The target was oxidized purine nucleoside triphosphate hydrolase.

Target sequence: MIEATLCFVLRESEIDETNETSETSETSETSETSETSETDSNTDVLLIEKRRGLGEGWYNGPGGKLESGETPRECAVRETREEVGLEIAPDALEYAGELTFLLDEEIHTVCHVFRTTEFAGEPRPSDEARPEWVAVDDVPYDQMWEDDRLWLPGVLDGDTVAGEFHFAGGPPLDEAAFVDHELEWGVSFESR

Starting minibinder sequence: MTWEERSELFKEFKRIVKAGNKAAARRMIRRLRAEGNLKFARALKRYYNRHFYGLDSEDEELLQ

The two are predicted to dock like this:
Amino acid sequence: MIEATLCFVLRESEIDETNETSETSETSETSETSETSETDSNTDVLLIEKRRGLGEGWYNGPGGKLESGETPRECAVRETREEVGLEIAPDALEYAGELTFLLDEEIHTVCHVFRTTEFAGEPRPSDEARPEWVAVDDVPYDQMWEDDRLWLPGVLDGDTVAGEFHFAGGPPLDEAAFVDHELEWGVSFESR
Amino acid sequence: MTWEERSELFKEFKRIVKAGNKAAARRMIRRLRAEGNLKFARALKRYYNRHFYGLDSEDEELLQ
Repeated sequence: MIEATLCFVLRESEIDETNETSETSETSETSETSETSETDSNTDVLLIEKRRGLGEGWYNGPGGKLESGETPRECAVRETREEVGLEIAPDALEYAGELTFLLDEEIHTVCHVFRTTEFAGEPRPSDEARPEWVAVDDVPYDQMWEDDRLWLPGVLDGDTVAGEFHFAGGPPLDEAAFVDHELEWGVSFESR
Repeated sequence: MTWEERSELFKEFKRIVKAGNKAAARRMIRRLRAEGNLKFARALKRYYNRHFYGLDSEDEELLQ
């Protein structure tokens, strides 16, 4: 059984500069600084295009396998730094999901899904991955694992998920066929 | 082929395999190949081989 993480880094896109700035039309420039409500749904998620290895050419979030003695939260921080160069405080991560991947009815991988809006640095390519900010409405599900379209939209929208995904005809998992799933939304992940 | 279609077919395939009906399982694989569903057919063949022979995907190629 493999333990792994995914970490979805979110940001608000470039804010529409035309939001309600006309309020104190007198001297102008100070009125812009009074704008506080940017509720238009301009959210980007950081994805990576895999440059080599399993899944080359496909898109994922930053993530990977736990190392010996590593907690899932420590793994998410480490993998995000290694793959895209971002620094994230462990406490800034929100645990958003637990995904169990079964291969031929046996647990193969448990993936811990995190999300955050708090990070430092700018994304940089690595030997393993090319990062890209993608509007959440433009996520390229056809170039991602087939199950991602079933759970990722809810996670990006702020929900939490526990999921089981059934694959047949491996190993390896990426050559197996996705054949069933179960999802539970709004799950409380106390102490995670 | 959609995952929903694979799901229904896989339920049937599992039932056939657990009943030990090798001939019916092979017929289903051949039908999927003839229809162009090659990845799914390979996946079912690997499942078949593991169930009956304990073989991995490399051994599956040898059994073709």

Nothing was measured in the laboratory; all structures and effects on binding are computed predictions.

## Mutant 1

With Ser7Tyr and Arg50Val, the predicted complex seemed far more loosely bound than the starting one. The binder's Ser7 had hydrogen-bonded to the backbone of target Val179, while Arg50 had formed a salt bridge with target Asp104 and a hydrogen bond to the Gly170 backbone. The mutant could not be placed reliably, perhaps because tyrosine was too bulky or valine lacked the charge. The starting design remained the current lead.

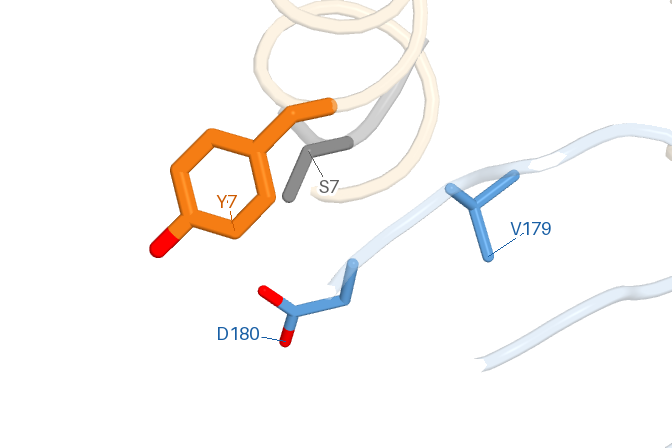
Ser7Tyr near target Val179 and Asp180, with the old side chain in gray, the new in orange and target residues in blue. Only one of the repeated predictions is pictured each time, with dashes for its possible hydrogen bonds; the text follows the consensus of the predictions, so the two can differ.

## Mutant 2

Leu38Glu and Arg50Lys, set against the current lead, gave stronger predicted binding. Lys50 kept the salt bridge to target Asp104 but gave up the hydrogen bond to Gly170. Position 38, also in the binder's third helix, made no lasting target contact either way, so glutamate may simply have suited that surface better. Both swaps were kept.

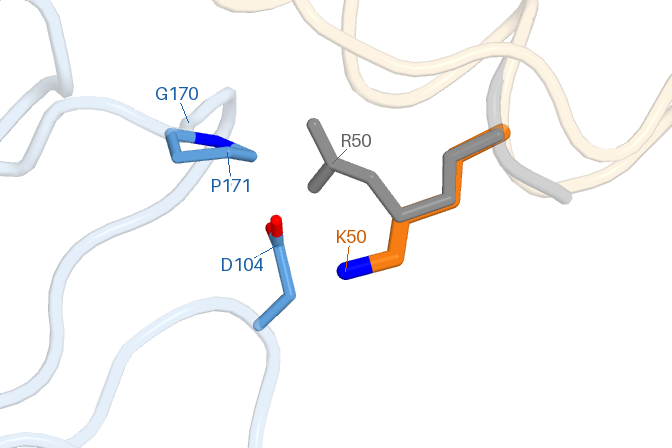
Arg50Lys with target Asp104, Gly170 and Pro171.

## Mutant 3

The Met1Ser and Phe10Met mutant was predicted to engage the target far less strongly than the current lead did. Ser1 lost only a glancing contact with target Glu146. Phe10, in the first helix, had rested against target Ala168 and Val179, whereas Met10 merely grazed Ala168. Despite new packing by binder Phe40 and Ala43, Arg46 lost its hydrogen bonds to the target backbone and Lys50 its salt bridge, suggesting that the rigid ring had helped seat the binder.

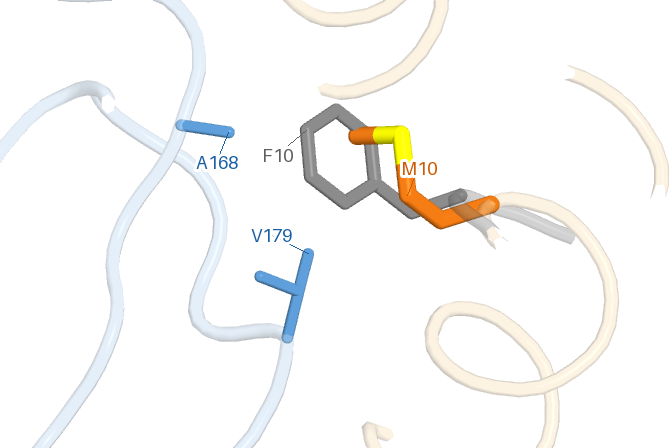
Phe10Met with target Ala168 and Val179.

## Mutant 4

When Ala43His and Ser57Phe were modeled, the complex was greatly destabilized. The binder's Ala43 had lightly touched target Ala168, Gly169, Glu175 and Ala177, probably leaving little room for a ring. Ser57, in a loop, had lain against target Pro171 and hydrogen-bonded to its backbone, a bond that a phenylalanine side chain cannot make. No dependable binding arrangement emerged.

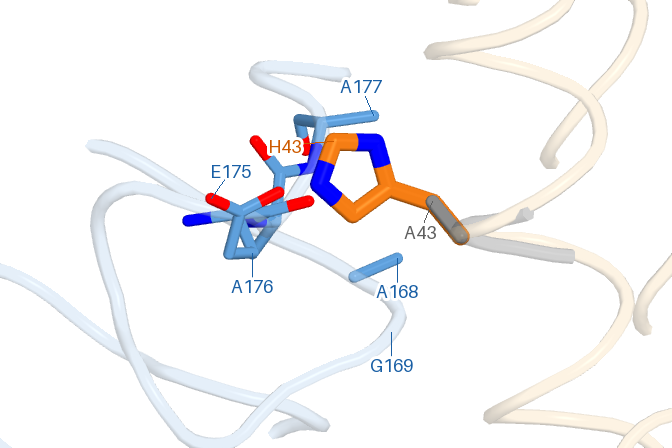
Ala43His, overlaid on the earlier pose, with target Ala168, Gly169, Glu175 and Ala177.

## Mutant 5

Swapped into the current lead, Arg6Ser and Arg46Glu severely impaired predicted binding. Arg6 had formed a salt bridge with target Glu146 and a hydrogen bond to the Phe178 backbone; Arg46 had hydrogen-bonded to the backbones of target Gly169 and Glu175. The mutant's placement was uncertain, plausibly because it removed two positive charges and brought a negative one to an acidic surface.

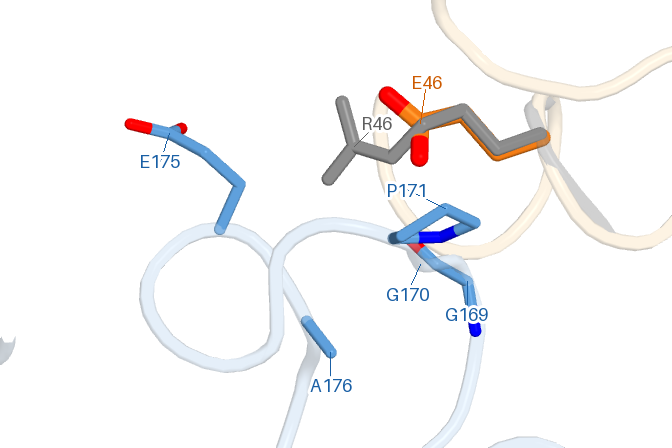
Arg46Glu, overlaid on the earlier pose, with target Gly169, Gly170 and Glu175.

## Mutant 6

With Lys11Gln and Lys14Ile, the modeled complex seemed more loosely bound. Lys11 had no regular partner, and Gln11 only brushed target Asp180. Lys14 had formed a salt bridge with target Glu105, whereas Ile14 made no lasting contact. Losing that charge pair was the likelier cause.

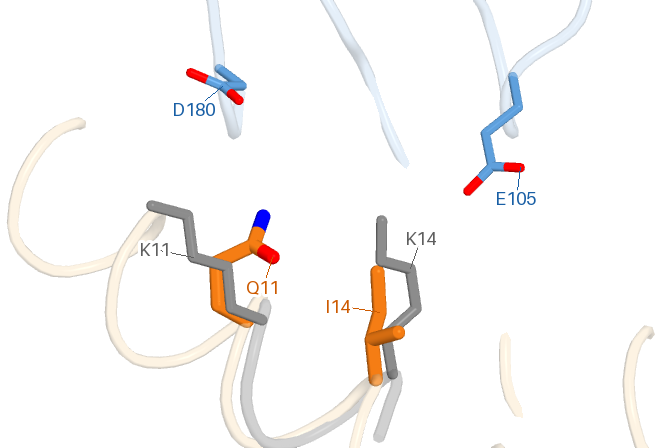
Lys14Ile and Lys11Gln with target Glu105 and Asp180.

## Mutant 7

Trp3Asn and Arg46Gln, compared with the current lead, gave far weaker predicted binding. Trp3 had spread its broad ring over target Phe178, Asp180 and His181, a surface that asparagine is too small to cover. Glutamine can donate hydrogen bonds but lacks the reach and charge that Arg46 had brought to target Gly169 and Glu175. The mutant found no convincing fit.

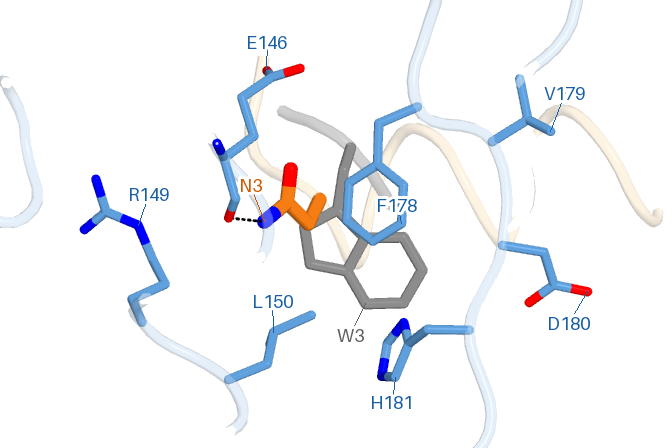
Trp3Asn with target residues including Phe178, Asp180 and His181.

## Mutant 8

The Phe40His and Arg46Ala mutant was expected to engage the target much less strongly than the current lead did. Phe40 had made a nonpolar contact with target Ala177, for which the more polar histidine was probably less suited. Alanine removed the group through which Arg46 had bonded to the target backbone. The new contacts could not be assigned reliably.

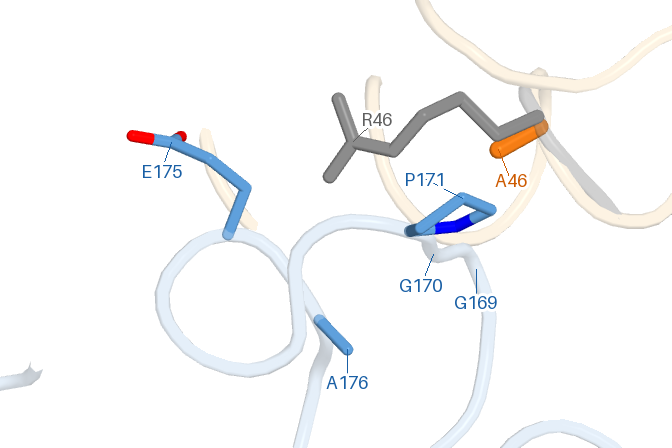
Arg46Ala, overlaid on the earlier pose, with target Gly169, Gly170 and Glu175.

## Mutant 9

When Arg6Trp and Lys39Arg were modeled, the complex was sharply destabilized and its geometry became uncertain. Lys39 had hydrogen-bonded to the backbone of target Asp174 and leaned on Glu175, roles that arginine could plausibly fill. Tryptophan could not replace the salt bridge from Arg6 to target Glu146, making it the likelier culprit.

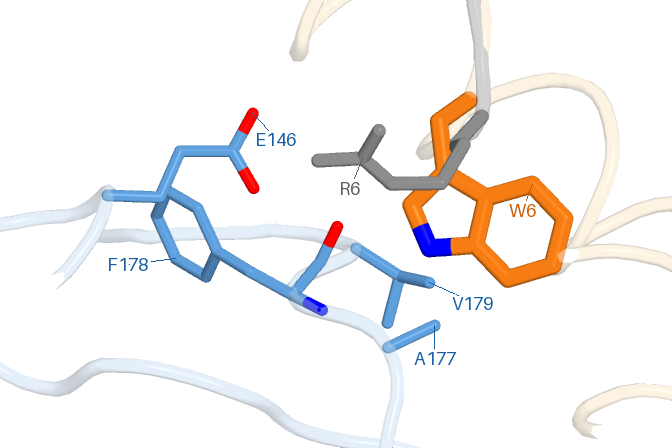
Arg6Trp, overlaid on the earlier pose, with target Glu146 and Phe178.

## Mutant 10

Introduced into the current lead, Lys45Ala and Leu55Asp boosted predicted binding. Neither position touched the target consistently before or after, so contacts did not explain the gain. Alanine may have favored the third helix, and aspartate may have suited the loop. Both swaps were carried forward.

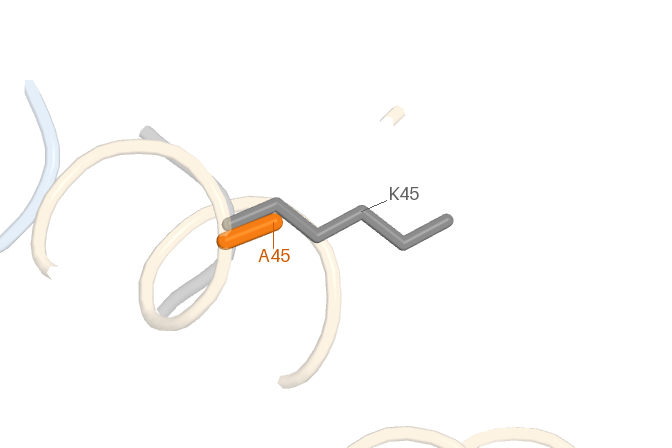
Lys45Ala, with no target residue close enough to be drawn.

## Mutant 11

With Val17Leu and Glu58Asp, the computed complex seemed more tightly bound. Both positions stayed out of regular contact with the target, but binder Tyr47 now lay against target Asp104 and Glu105 and hydrogen-bonded to the latter. A small adjustment within the binder may have repositioned the ring. This mutant became the current lead.

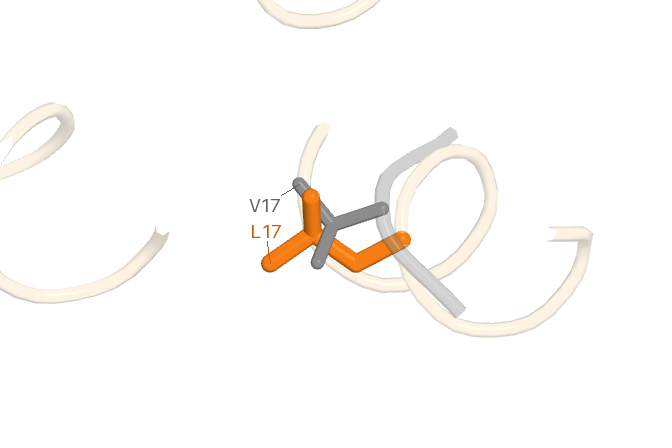
Val17Leu, with no target residue near enough to be shown.

## Mutant 12

Phe10Pro and Ala43Leu, set against the current lead, gave far weaker predicted binding, with no trustworthy placement. Proline removed the ring that had covered target Ala168 and Val179 and probably distorted the first helix. Leucine may also have crowded the space that Ala43 had occupied beside target Gly169 and Ala177.

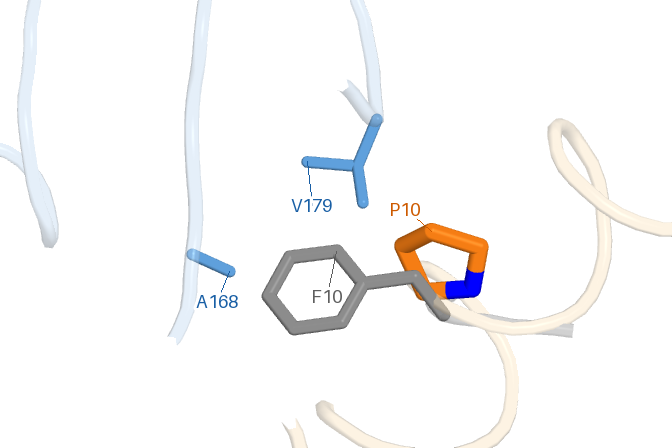
Phe10Pro, overlaid on the earlier pose, with target Ala168 and Val179.

## Mutant 13

The Lys39Arg, Ala43Val and Arg46Lys mutant was predicted to engage the target far less strongly than the current lead did. Arg39 added hydrogen bonds to the backbones of target Glu175 and Ala176, and Val43 pressed against Ala168 and Gly169. Lys46, however, kept the backbone bond to Gly169 but lost that to Glu175. Binder Tyr47 moved its hydrogen bond from target Glu105 to Asp104, and Lys50 lost its packing against Asp104. The added contacts apparently could not offset the loss of arginine's two-point grip or a shift caused by valine.

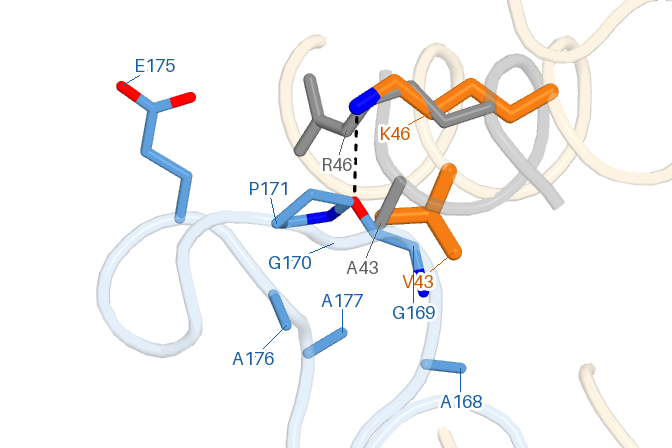
Arg46Lys and Ala43Val with target Ala168, Gly169 and Glu175.

## Mutant 14

When Arg6Trp and Arg46His were modeled, the complex was greatly destabilized. Arg6 had held target Glu146 and Phe178, and Arg46 had linked target Gly169 and Glu175. The mutant had no well-defined position on the target, probably because largely uncharged rings could not reproduce those polar contacts.

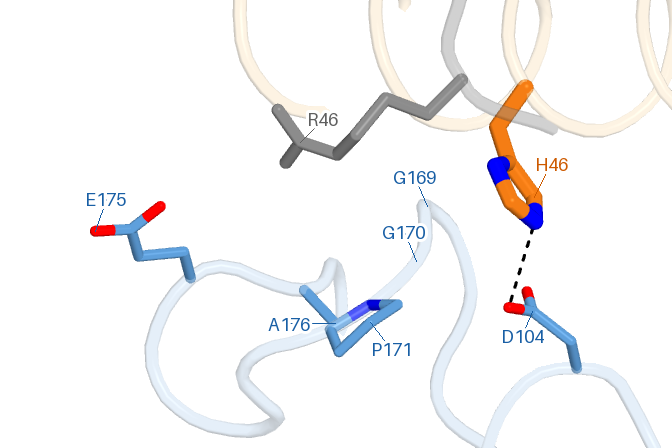
Arg46His with target Asp104, Gly169 and Glu175.

## Mutant 15

Swapped into the current lead, His51Tyr, Asp56Ser and Asp59Ile boosted predicted binding. Positions 51 and 59 made no lasting target contact before or after, but Ser56, unlike Asp56, hydrogen-bonded to the backbone of target Gly170. Binder Arg46 gained a salt bridge with target Glu175, although Tyr47 lost its packing against Glu105. Removing two negative charges may also have eased repulsion from the acidic site. All three swaps were kept.

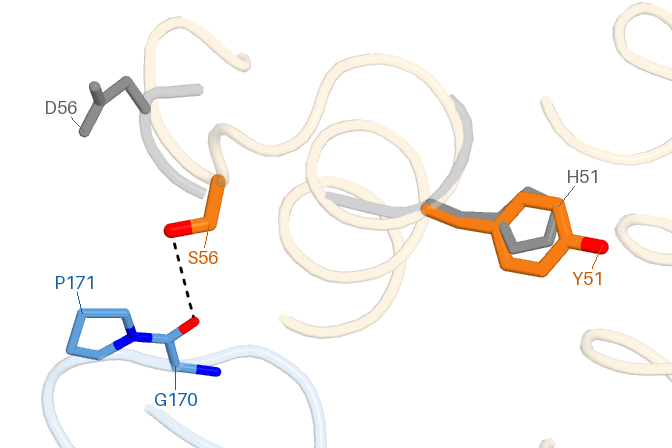
Asp56Ser and His51Tyr with target Gly170 and Pro171, the old binder overlaid on the new pose.

## The final design

Mutant 15 was the best design overall, with far better predicted binding than the start. It carried Val17Leu, Leu38Glu, Lys45Ala, Arg50Lys, His51Tyr, Leu55Asp, Asp56Ser, Glu58Asp and Asp59Ile.

Final sequence: MTWEERSELFKEFKRILKAGNKAAARRMIRRLRAEGNEKFARALARYYNKYFYGDSSDIEELLQ

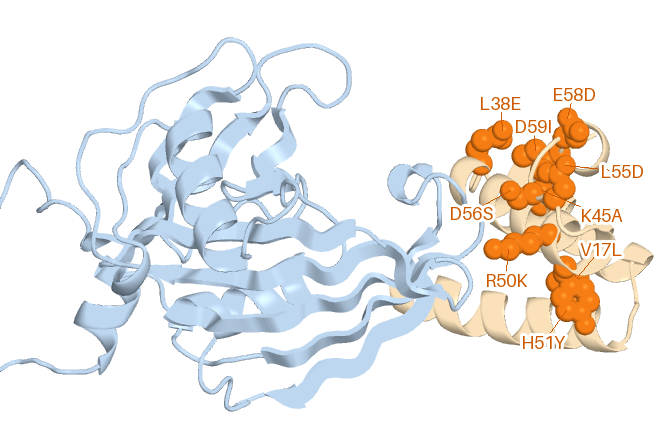
The final complex, with the target in pale blue, the binder in pale orange and side chains that differ from the start as orange spheres.

## What the predictions favored

In the binder's first helix, the predictions favored aromatic side chains at Trp3, against target Phe178, Asp180 and His181, and at Phe10, against Ala168 and Val179. Between them, positive Arg6 paired with target Glu146, and small, polar Ser7 bonded to the Val179 backbone.

In the third helix, they favored Arg46 spanning the backbones of target Gly169 and Glu175, Lys39 beside Asp174, Phe40 on Ala177, a small Ala43, and Tyr47 and Lys50 at the Asp104 and Glu105 patch. In the following loop, Ser56 added a hydrogen bond to target Gly170.

The predictions disfavored mutants that replaced Arg6 or Arg46, removed the aromatic contacts or the charge of Lys14, or enlarged positions 7 and 43. Because swaps always came in groups, these individual preferences remained inferences. The predicted gains came from preserving the central contacts while changing residues at or beyond the edge of the interface.